The target was a cupin from an Alphaproteobacteria bacterium.

Target sequence: MTEQEFRDLASRDGFAEPALVEWGAGLINEEHTHDFTARIYVLSGELKIVCADRTSICQVGDHDALDAGTPHTEYVGTEGVAFLAARKSG

Starting antibody Fv, with each chain numbered sequentially: VH: QVQLVQSGAEVRKPGASVTVSCKTSGYTFTNDYTVWVRQAPGQGLEWMGVISDDVDFTYFAQKFKGRVTLTRDTSTSTVFMELSSLRSDDTAIYYCARHGRFPGKEIGQSAIAFWGQGTLVTVSS VL: DIVMTQSPLSLPVTPGEAASISCRSSQSLLNDWVPTRVDWYLQKPGQSPQLLIYLVSNRFTGVPHRFSGSGSGTEFTLKISRVEAEDVGVYYCMQRHSGLTFGQGTKVEIK

In silico complex, binder last:
């Protein structure tokens, strides 16, 4: 999937305009939830997403999605991470 | 309740290595992490690194990269911190501390709340 | 690395007096995805650090209501509305957004 394909699918599926997110190396976002559904597309670095039923390791060009209310933890790799984030209420 | 018990005080000569263990009880050793913090005499708290329980993740303060190794044994709920190439200014109390969720609180209410008793490491000629 | 700078570094107080400790981060800690990760610790003489405030403003279990935290972005504050003798020790702010870093500590003592 390309960046443009990610943006096109997000728009088609009713997500808000994707925004750039940059997180520093070694960040741990401890287990939390969001009240929105999220889709992400990694532009640089690495993001590890841990849920009860799966672990996802996202690198450049990888994408992932989480439904609203899904408990998860995020680990940012040693080079940091930059990604596009699209959000949809509910 | 959660308790962290560290190994006993150590004395080393410059150039040696030391390993401090940190055993956790009363807490499930999954989906969380342990940090190591030291405190030289009369000084403040200085973070050294972090290791996750069961995910392959470590990250170290720049000052200690190349000298500190963090390992774990999940079957015994124990984390190990090894500091190599010791110098006299490595004399400090070394603490382990664990992040944890708080019982009866909603998800996302969590912090590094559980601290070991500290381990004095003395580096002297 | 994110630097946390505390002020003041020494804070002599009279019992019953209010106290305020500030902590400034070298960069913004705003994160659209999660709450700001700034915690406050007290280290009493001869003891391990103990958590007081987590996620900027939440009191940890058993922490008296005279302790409160606030802040956003780069500026964070711990307040003690009425200092008591048992509050003596060194107070540290800490961020966990990129690695972990502690402030230098603020020594609170009874004058």
């Amino acid at each position: 999937m390309t960046e443009q394909e990610f943006r096109d699918l997000a728009s088609r599926d009713g997500f808000a305009e994707p925004a750039l997110v940059e997180w520093g190396a070694g960040l741990i976002n401890e287990e939390h939830t969001h009240d929105f559904t999220a889709r992400i597309y990694v532009l640089s670095g690495e993001l590890k997403i841990v849920c009860a039923d799966r672990t996802s390791i996202c690198q450049v060009g990888d994408h992932d999605a989480l439904d609203a209310g899904t408990p998860h933890t995020e680990y940012v790799g040693t080079e940091g991470v930059a990604f596009l984030a699209a959000r949809k209420s509910g | 309740q959660v308790q962290l018990v560290q190994s006993g005080a150590e004395v080393r000569k410059p150039g040696a290595s030391v390993t401090v263990s940190c055993k956790t009880s009363g807490y499930t050793f999954t989906n969380d992490y342990t940090v190591w913090v030291r405190q030289a005499p009369g000084q403040g708290l200085e973070w050294m690194g972090v290791i996750s329980d069961d995910v392959d993740f470590t990250y170290f303060a720049q000052k200690f990269k190349g000298r500190v190794t963090l390992t774990r044994d999940t079957s015994t709920s124990t984390v190990f911190m090894e500091l190599s190439s010791l110098r006299s200014d490595d004399t400090a109390i070394y603490y382990c501390a664990r992040h944890g969720r708080f019982p009866g609180k909603e998800i996302g209410q969590s912090a590094i709340a559980f601290w070991g008793q500290g381990t004095l490491v003395t580096v002297s000629s | 690395d994110i630097v946390m700078t505390q002020s003041p570094l020494s804070l002599p107080v009279t019992p019953g007096e209010a106290a305020s400790i500030s902590c400034r981060s070298s960069q913004s800690l705003l994160n659209d995805w999660v709450p700001t990760r700034v915690d406050w610790y007290l280290q009493k003489p001869g003891q391990s650090p103990q958590l007081l405030i987590y996620l900027v403003s939440n009191r940890f279990t058993g922490v008296p209501h005279r302790f409160s935290g606030s802040g956003s972005g780069t500026e964070f504050t711990l307040k003690i509305s009425r200092v008591e003798a048992e509050d003596v020790g060194v107070y540290y702010c800490m961020q966990r957004h990129s690695g972990l870093t502690f402030g230098q500590g603020t020594k609170v003592e009874i004058k």

All structures and binding effects described here were predicted by computation, and none was measured.

## Step 1: light V34G

Light V34G left the prediction essentially unchanged. The valine, in CDR-L1, had rested against target N29 and H32, while glycine made no lasting contact. Light R37 picked up a hydrogen bond to target N29, which may have offset the loss. The starting design remained the reference.

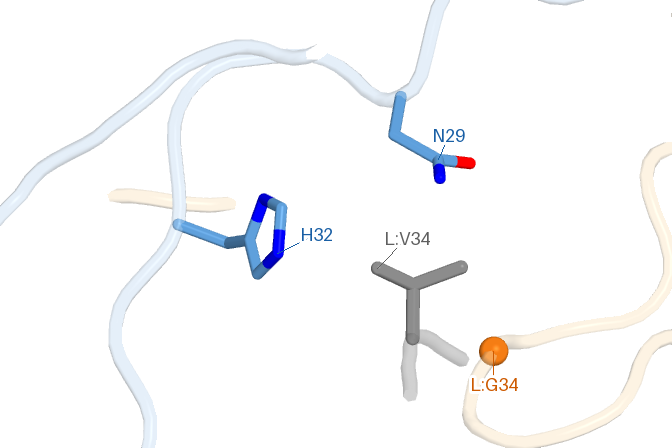
Light V34G beside target N29 and H32, with the old side chain in gray, the new one in orange and target residues in blue. In every panel, a dashed line is a polar contact in that particular model; the text counts only contacts that most of the models share.

## Step 2: light V34I

Light V34I also ranked level with the reference. The larger isoleucine leaned on target W23 instead of N29 and H32, and light R37 again hydrogen-bonded to target N29. Neither shrinking nor enlarging this side chain mattered much, so valine stayed.

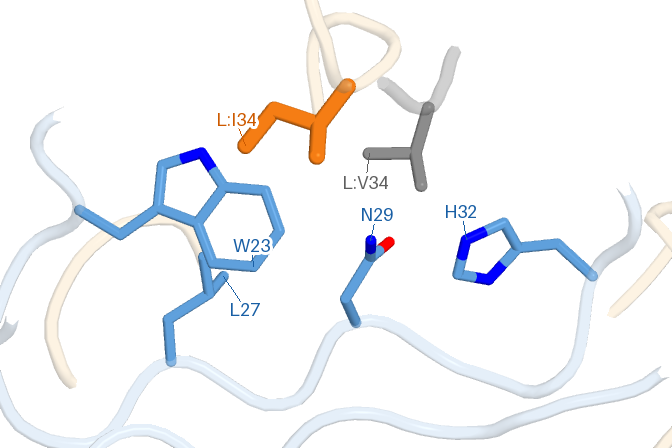
Light V34I with target W23, L27, N29 and H32.

## Step 3: heavy Y33T

Heavy Y33T brought a large predicted loss. This CDR-H1 tyrosine had lain against target I28 and E30 and hydrogen-bonded to E30, whereas threonine only grazed I28. Threonine has a hydroxyl too, but probably lacked the reach to deliver it, as well as the ring's broad surface. New hydrogen bonds elsewhere did not compensate, and tyrosine was retained.

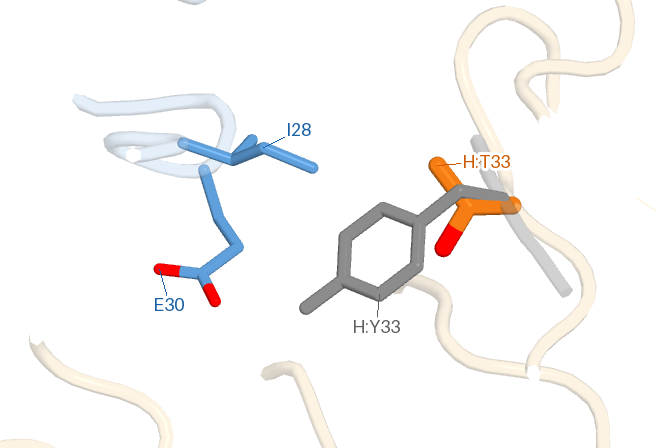
Heavy Y33T with target I28 and E30.

## Step 4: light N31Q

Light N31Q came out ahead in the prediction and became the reference. The asparagine had sat against target W23, while the longer glutamine lightly brushed target E22, W23, G24 and L27.

Its neighbors changed too. Light D32 gained a backbone hydrogen bond to target W23, light V34 moved against that tryptophan, and light R37 hydrogen-bonded to target N29. Light W33 gave up target W23, H34 and F83. The benefit may therefore have come from CDR-L1 settling differently, more than from glutamine's own contacts.

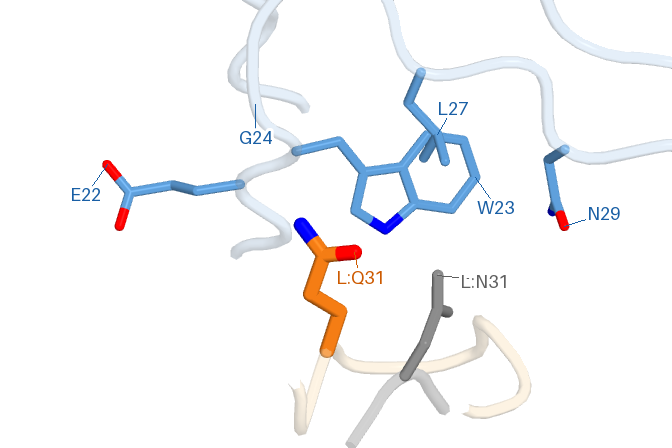
Light N31Q with target E22, W23, G24, L27 and N29.

## Step 5: heavy S110Y

The calculation disfavored heavy S110Y, and the swap was dropped. The CDR-H3 serine had just reached target E30, and tyrosine made similarly faint contact with target E31. The contacts did not explain the loss, though a bulky ring may have been hard for the loop to accommodate.

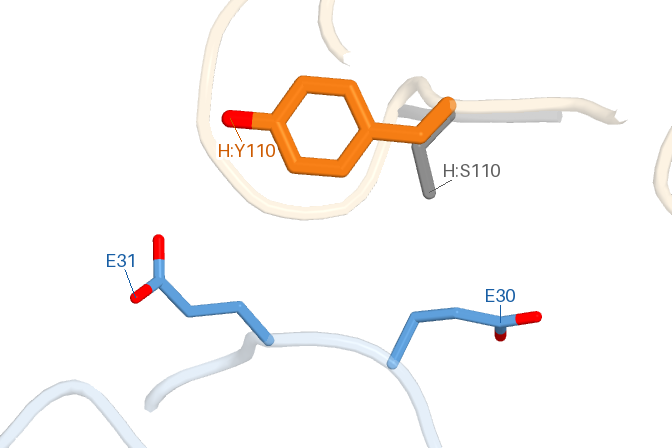
Heavy S110Y with target E30 and E31.

## Step 6: light D32E

With light D32E, the prediction hardly moved. Glutamate preserved the backbone hydrogen bond to target W23, and its extra length allowed a salt bridge to target R87. Such pairs can yield little when a flexible side chain must be immobilized and shed water. The reference kept aspartate.

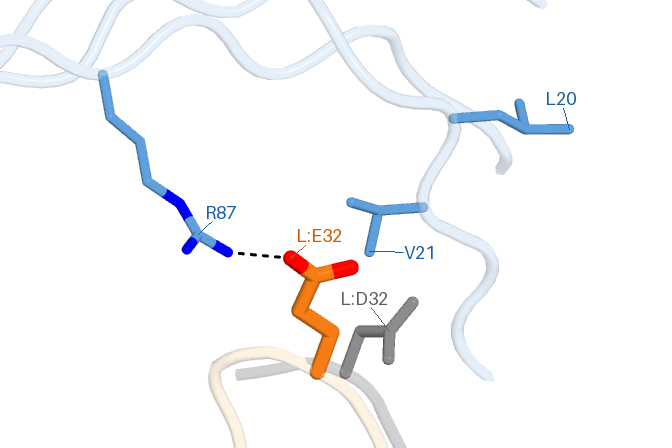
Light D32E with target L20, V21 and R87.

## Step 7: heavy D54T

Heavy D54T ranked about the same and was not adopted. The CDR-H2 aspartate had no persistent target contact, and threonine only skimmed target V50. Hydrogen bonds appeared from heavy S52 to target Y75 and from the light W33 backbone to target N29, without a net predicted benefit.

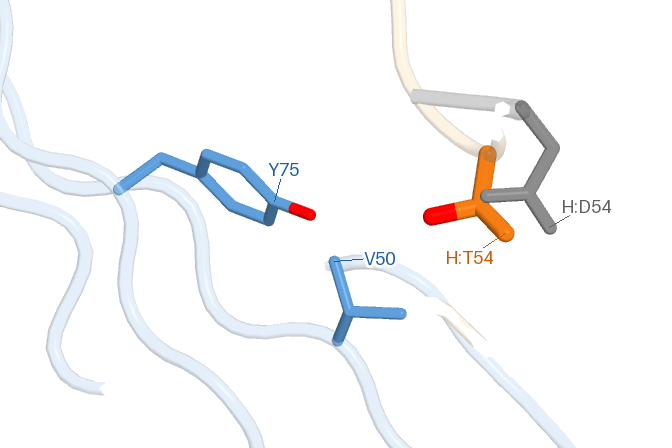
Heavy D54T with target V50 and Y75.

## Step 8: light V34G with light Q31

Light V34G, now on the reference carrying light Q31, gave neither a predicted gain nor a loss. Here the valine had touched target W23 and L27, and glycine gave up both. Light R37 came against target L27, perhaps filling in. Valine stayed, although it looked dispensable in both backgrounds.

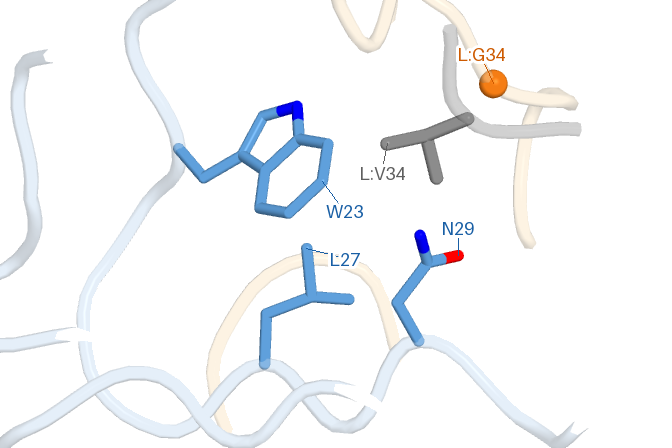
Light V34G with target W23, L27 and N29.

## Step 9: heavy H99D

Heavy H99D was predicted to destabilize the complex severely. The CDR-H3 histidine had nestled against target E30, so aspartate placed one negative charge beside another. Repulsion was the likely cause, and light R37 also lost its close packing with that glutamate. Histidine was kept.

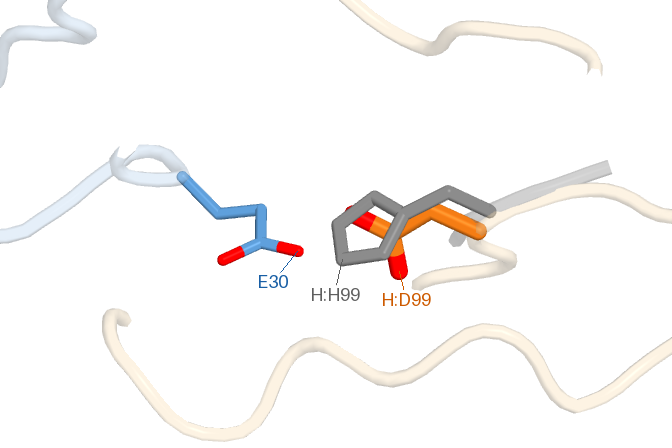
Heavy H99D with target E30.

## Step 10: light R96H

Light R96H finished even with the reference, which kept arginine. That CDR-L3 residue had formed a salt bridge with target E30, while histidine made only glancing contact with target L27 and E30. The bridge may have been expendable because light R37 offered the same glutamate another positive charge.

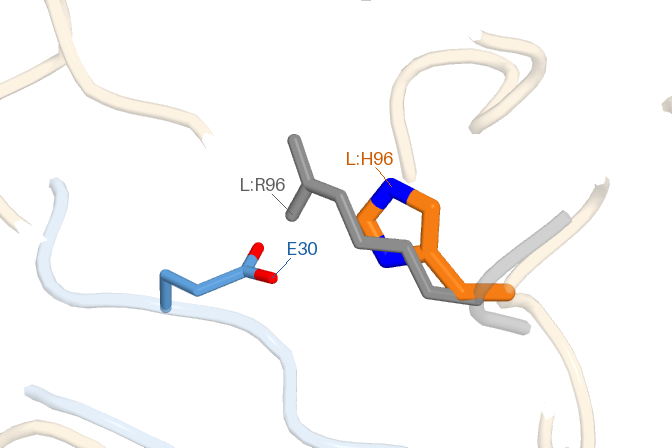
Light R96H with target E30.

## Step 11: heavy Y59K

Heavy Y59K ranked far lower and was discarded. The CDR-H2 tyrosine had covered target A25, G26 and T78. Lysine still touched G26 and hydrogen-bonded to the A25 backbone, but lost T78, and light S98 lost its own hydrogen bond to that backbone. A slender, charged chain was probably a poor substitute for a flat ring against these small loop and strand residues.

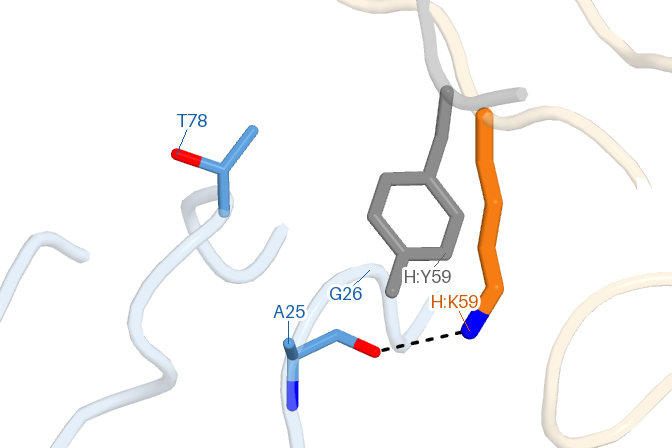
Heavy Y59K with target A25, G26 and T78.

## Step 12: light R37K

Light R37K produced a predicted gain and joined light N31Q in the reference. Like arginine, this CDR-L1 lysine touched and hydrogen-bonded to target N29 and formed a salt bridge with target E30. Its packing, however, shifted from E30 to target L27. The smaller charged tip may have fitted better while preserving the polar interactions.

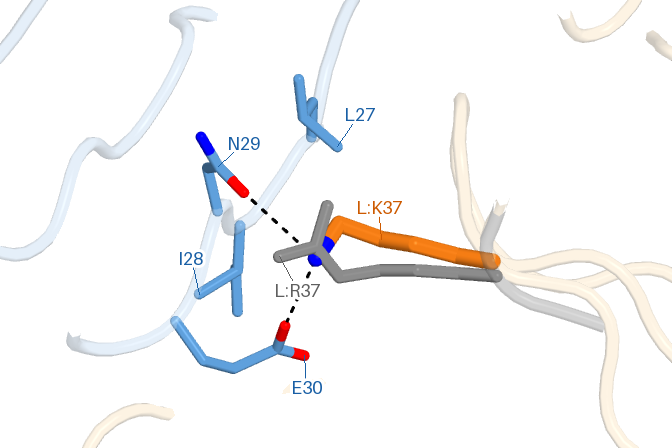
Light R37K with target L27, I28, N29 and E30.

## Step 13: heavy Y59F

The calculation was indifferent to heavy Y59F. Phenylalanine covered target A25, G26 and T78 just as tyrosine had. Together with the lysine result, this suggested that the ring mattered and the hydroxyl did not. Tyrosine remained.

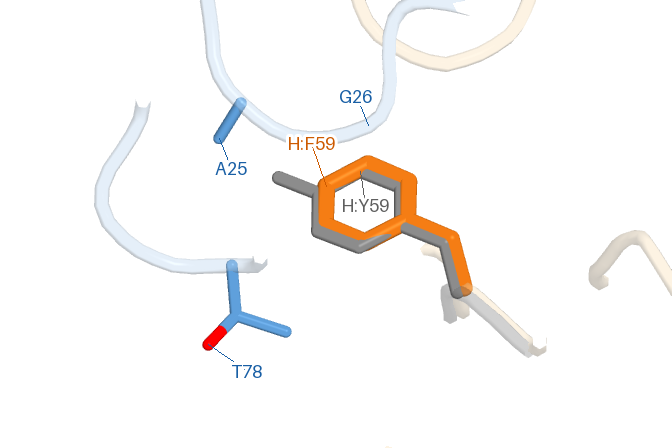
Heavy Y59F with target A25, G26 and T78.

## Step 14: heavy F57Y

Heavy F57Y made no appreciable difference to the ranking. Both rings at this CDR-H2 position lay against target I28 and Y75. Tyrosine traded target G26 for V76 and hydrogen-bonded to the V76 backbone, a bond that perhaps only repaid the cost of stripping water from the hydroxyl. The reference kept phenylalanine.

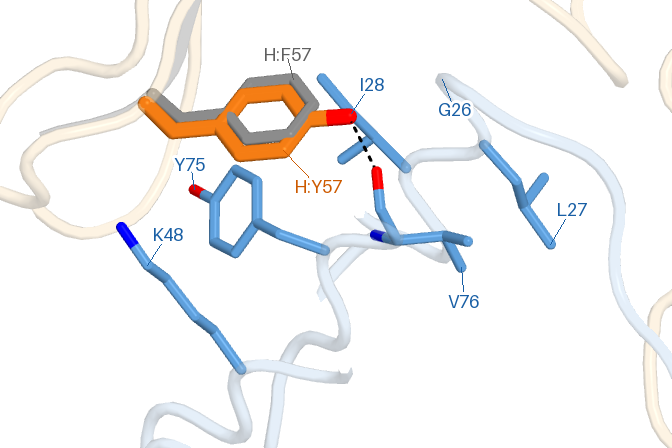
Heavy F57Y with target G26, I28, Y75 and V76.

## Step 15: heavy I107V

Heavy I107V came out neither ahead nor behind in the prediction. The shorter CDR-H3 side chain still met target E31 and H32 but no longer reached P71, suggesting that the proline contact contributed little. Isoleucine stayed.

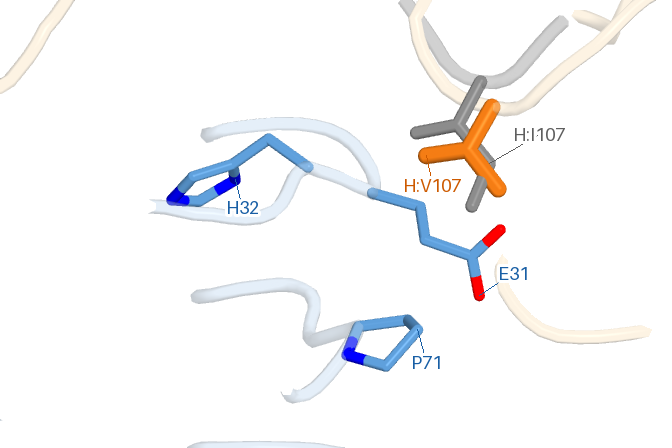
Heavy I107V with target E31, H32 and P71.

## The final design

The best design carried light N31Q + light R37K. It ranked far higher than the start, and its interface was predicted with confidence.

Final sequence: VH: QVQLVQSGAEVRKPGASVTVSCKTSGYTFTNDYTVWVRQAPGQGLEWMGVISDDVDFTYFAQKFKGRVTLTRDTSTSTVFMELSSLRSDDTAIYYCARHGRFPGKEIGQSAIAFWGQGTLVTVSS VL: DIVMTQSPLSLPVTPGEAASISCRSSQSLLQDWVPTKVDWYLQKPGQSPQLLIYLVSNRFTGVPHRFSGSGSGTEFTLKISRVEAEDVGVYYCMQRHSGLTFGQGTKVEIK

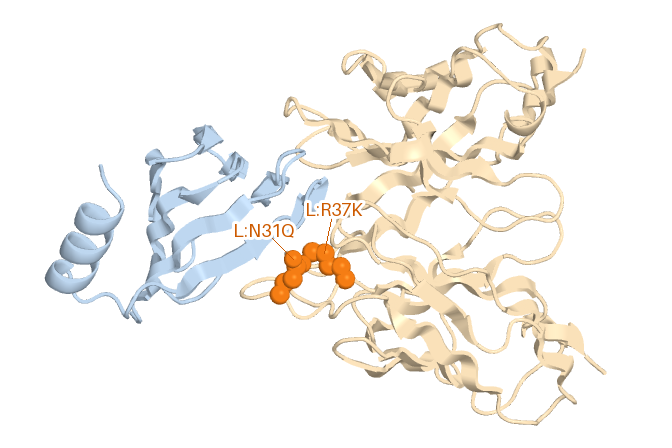
The final complex, with the target in pale blue, the binder in pale orange and the side chains of light N31Q + light R37K as orange spheres.

## What the predictions favored

The interface centered on the target stretch from W23 to E31, especially E30. Around that glutamate, the predictions favored tyrosine at heavy 33, histidine over aspartate at heavy 99, and lysine over arginine at light 37. Light 96 accepted either arginine or histidine. Near target W23, glutamine was preferred to asparagine at light 31.

Aromatic rings suited CDR-H2, with tyrosine and phenylalanine serving equally at heavy 59, over target A25, G26 and T78, and at heavy 57, against target I28 and Y75. Light 32, light 34, heavy 54 and heavy 107 tolerated the swaps tried. Light W33, against target F36, A38, A85 and R87, and heavy R101, paired with target E31, were never varied, so their importance remained untested.

The predictions argued against putting an acid beside target E30, replacing the ring at heavy 33 with a short side chain or the one at heavy 59 with lysine, and adding a bulky ring at heavy 110. An extra salt bridge or hydrogen bond did not by itself ensure a predicted gain.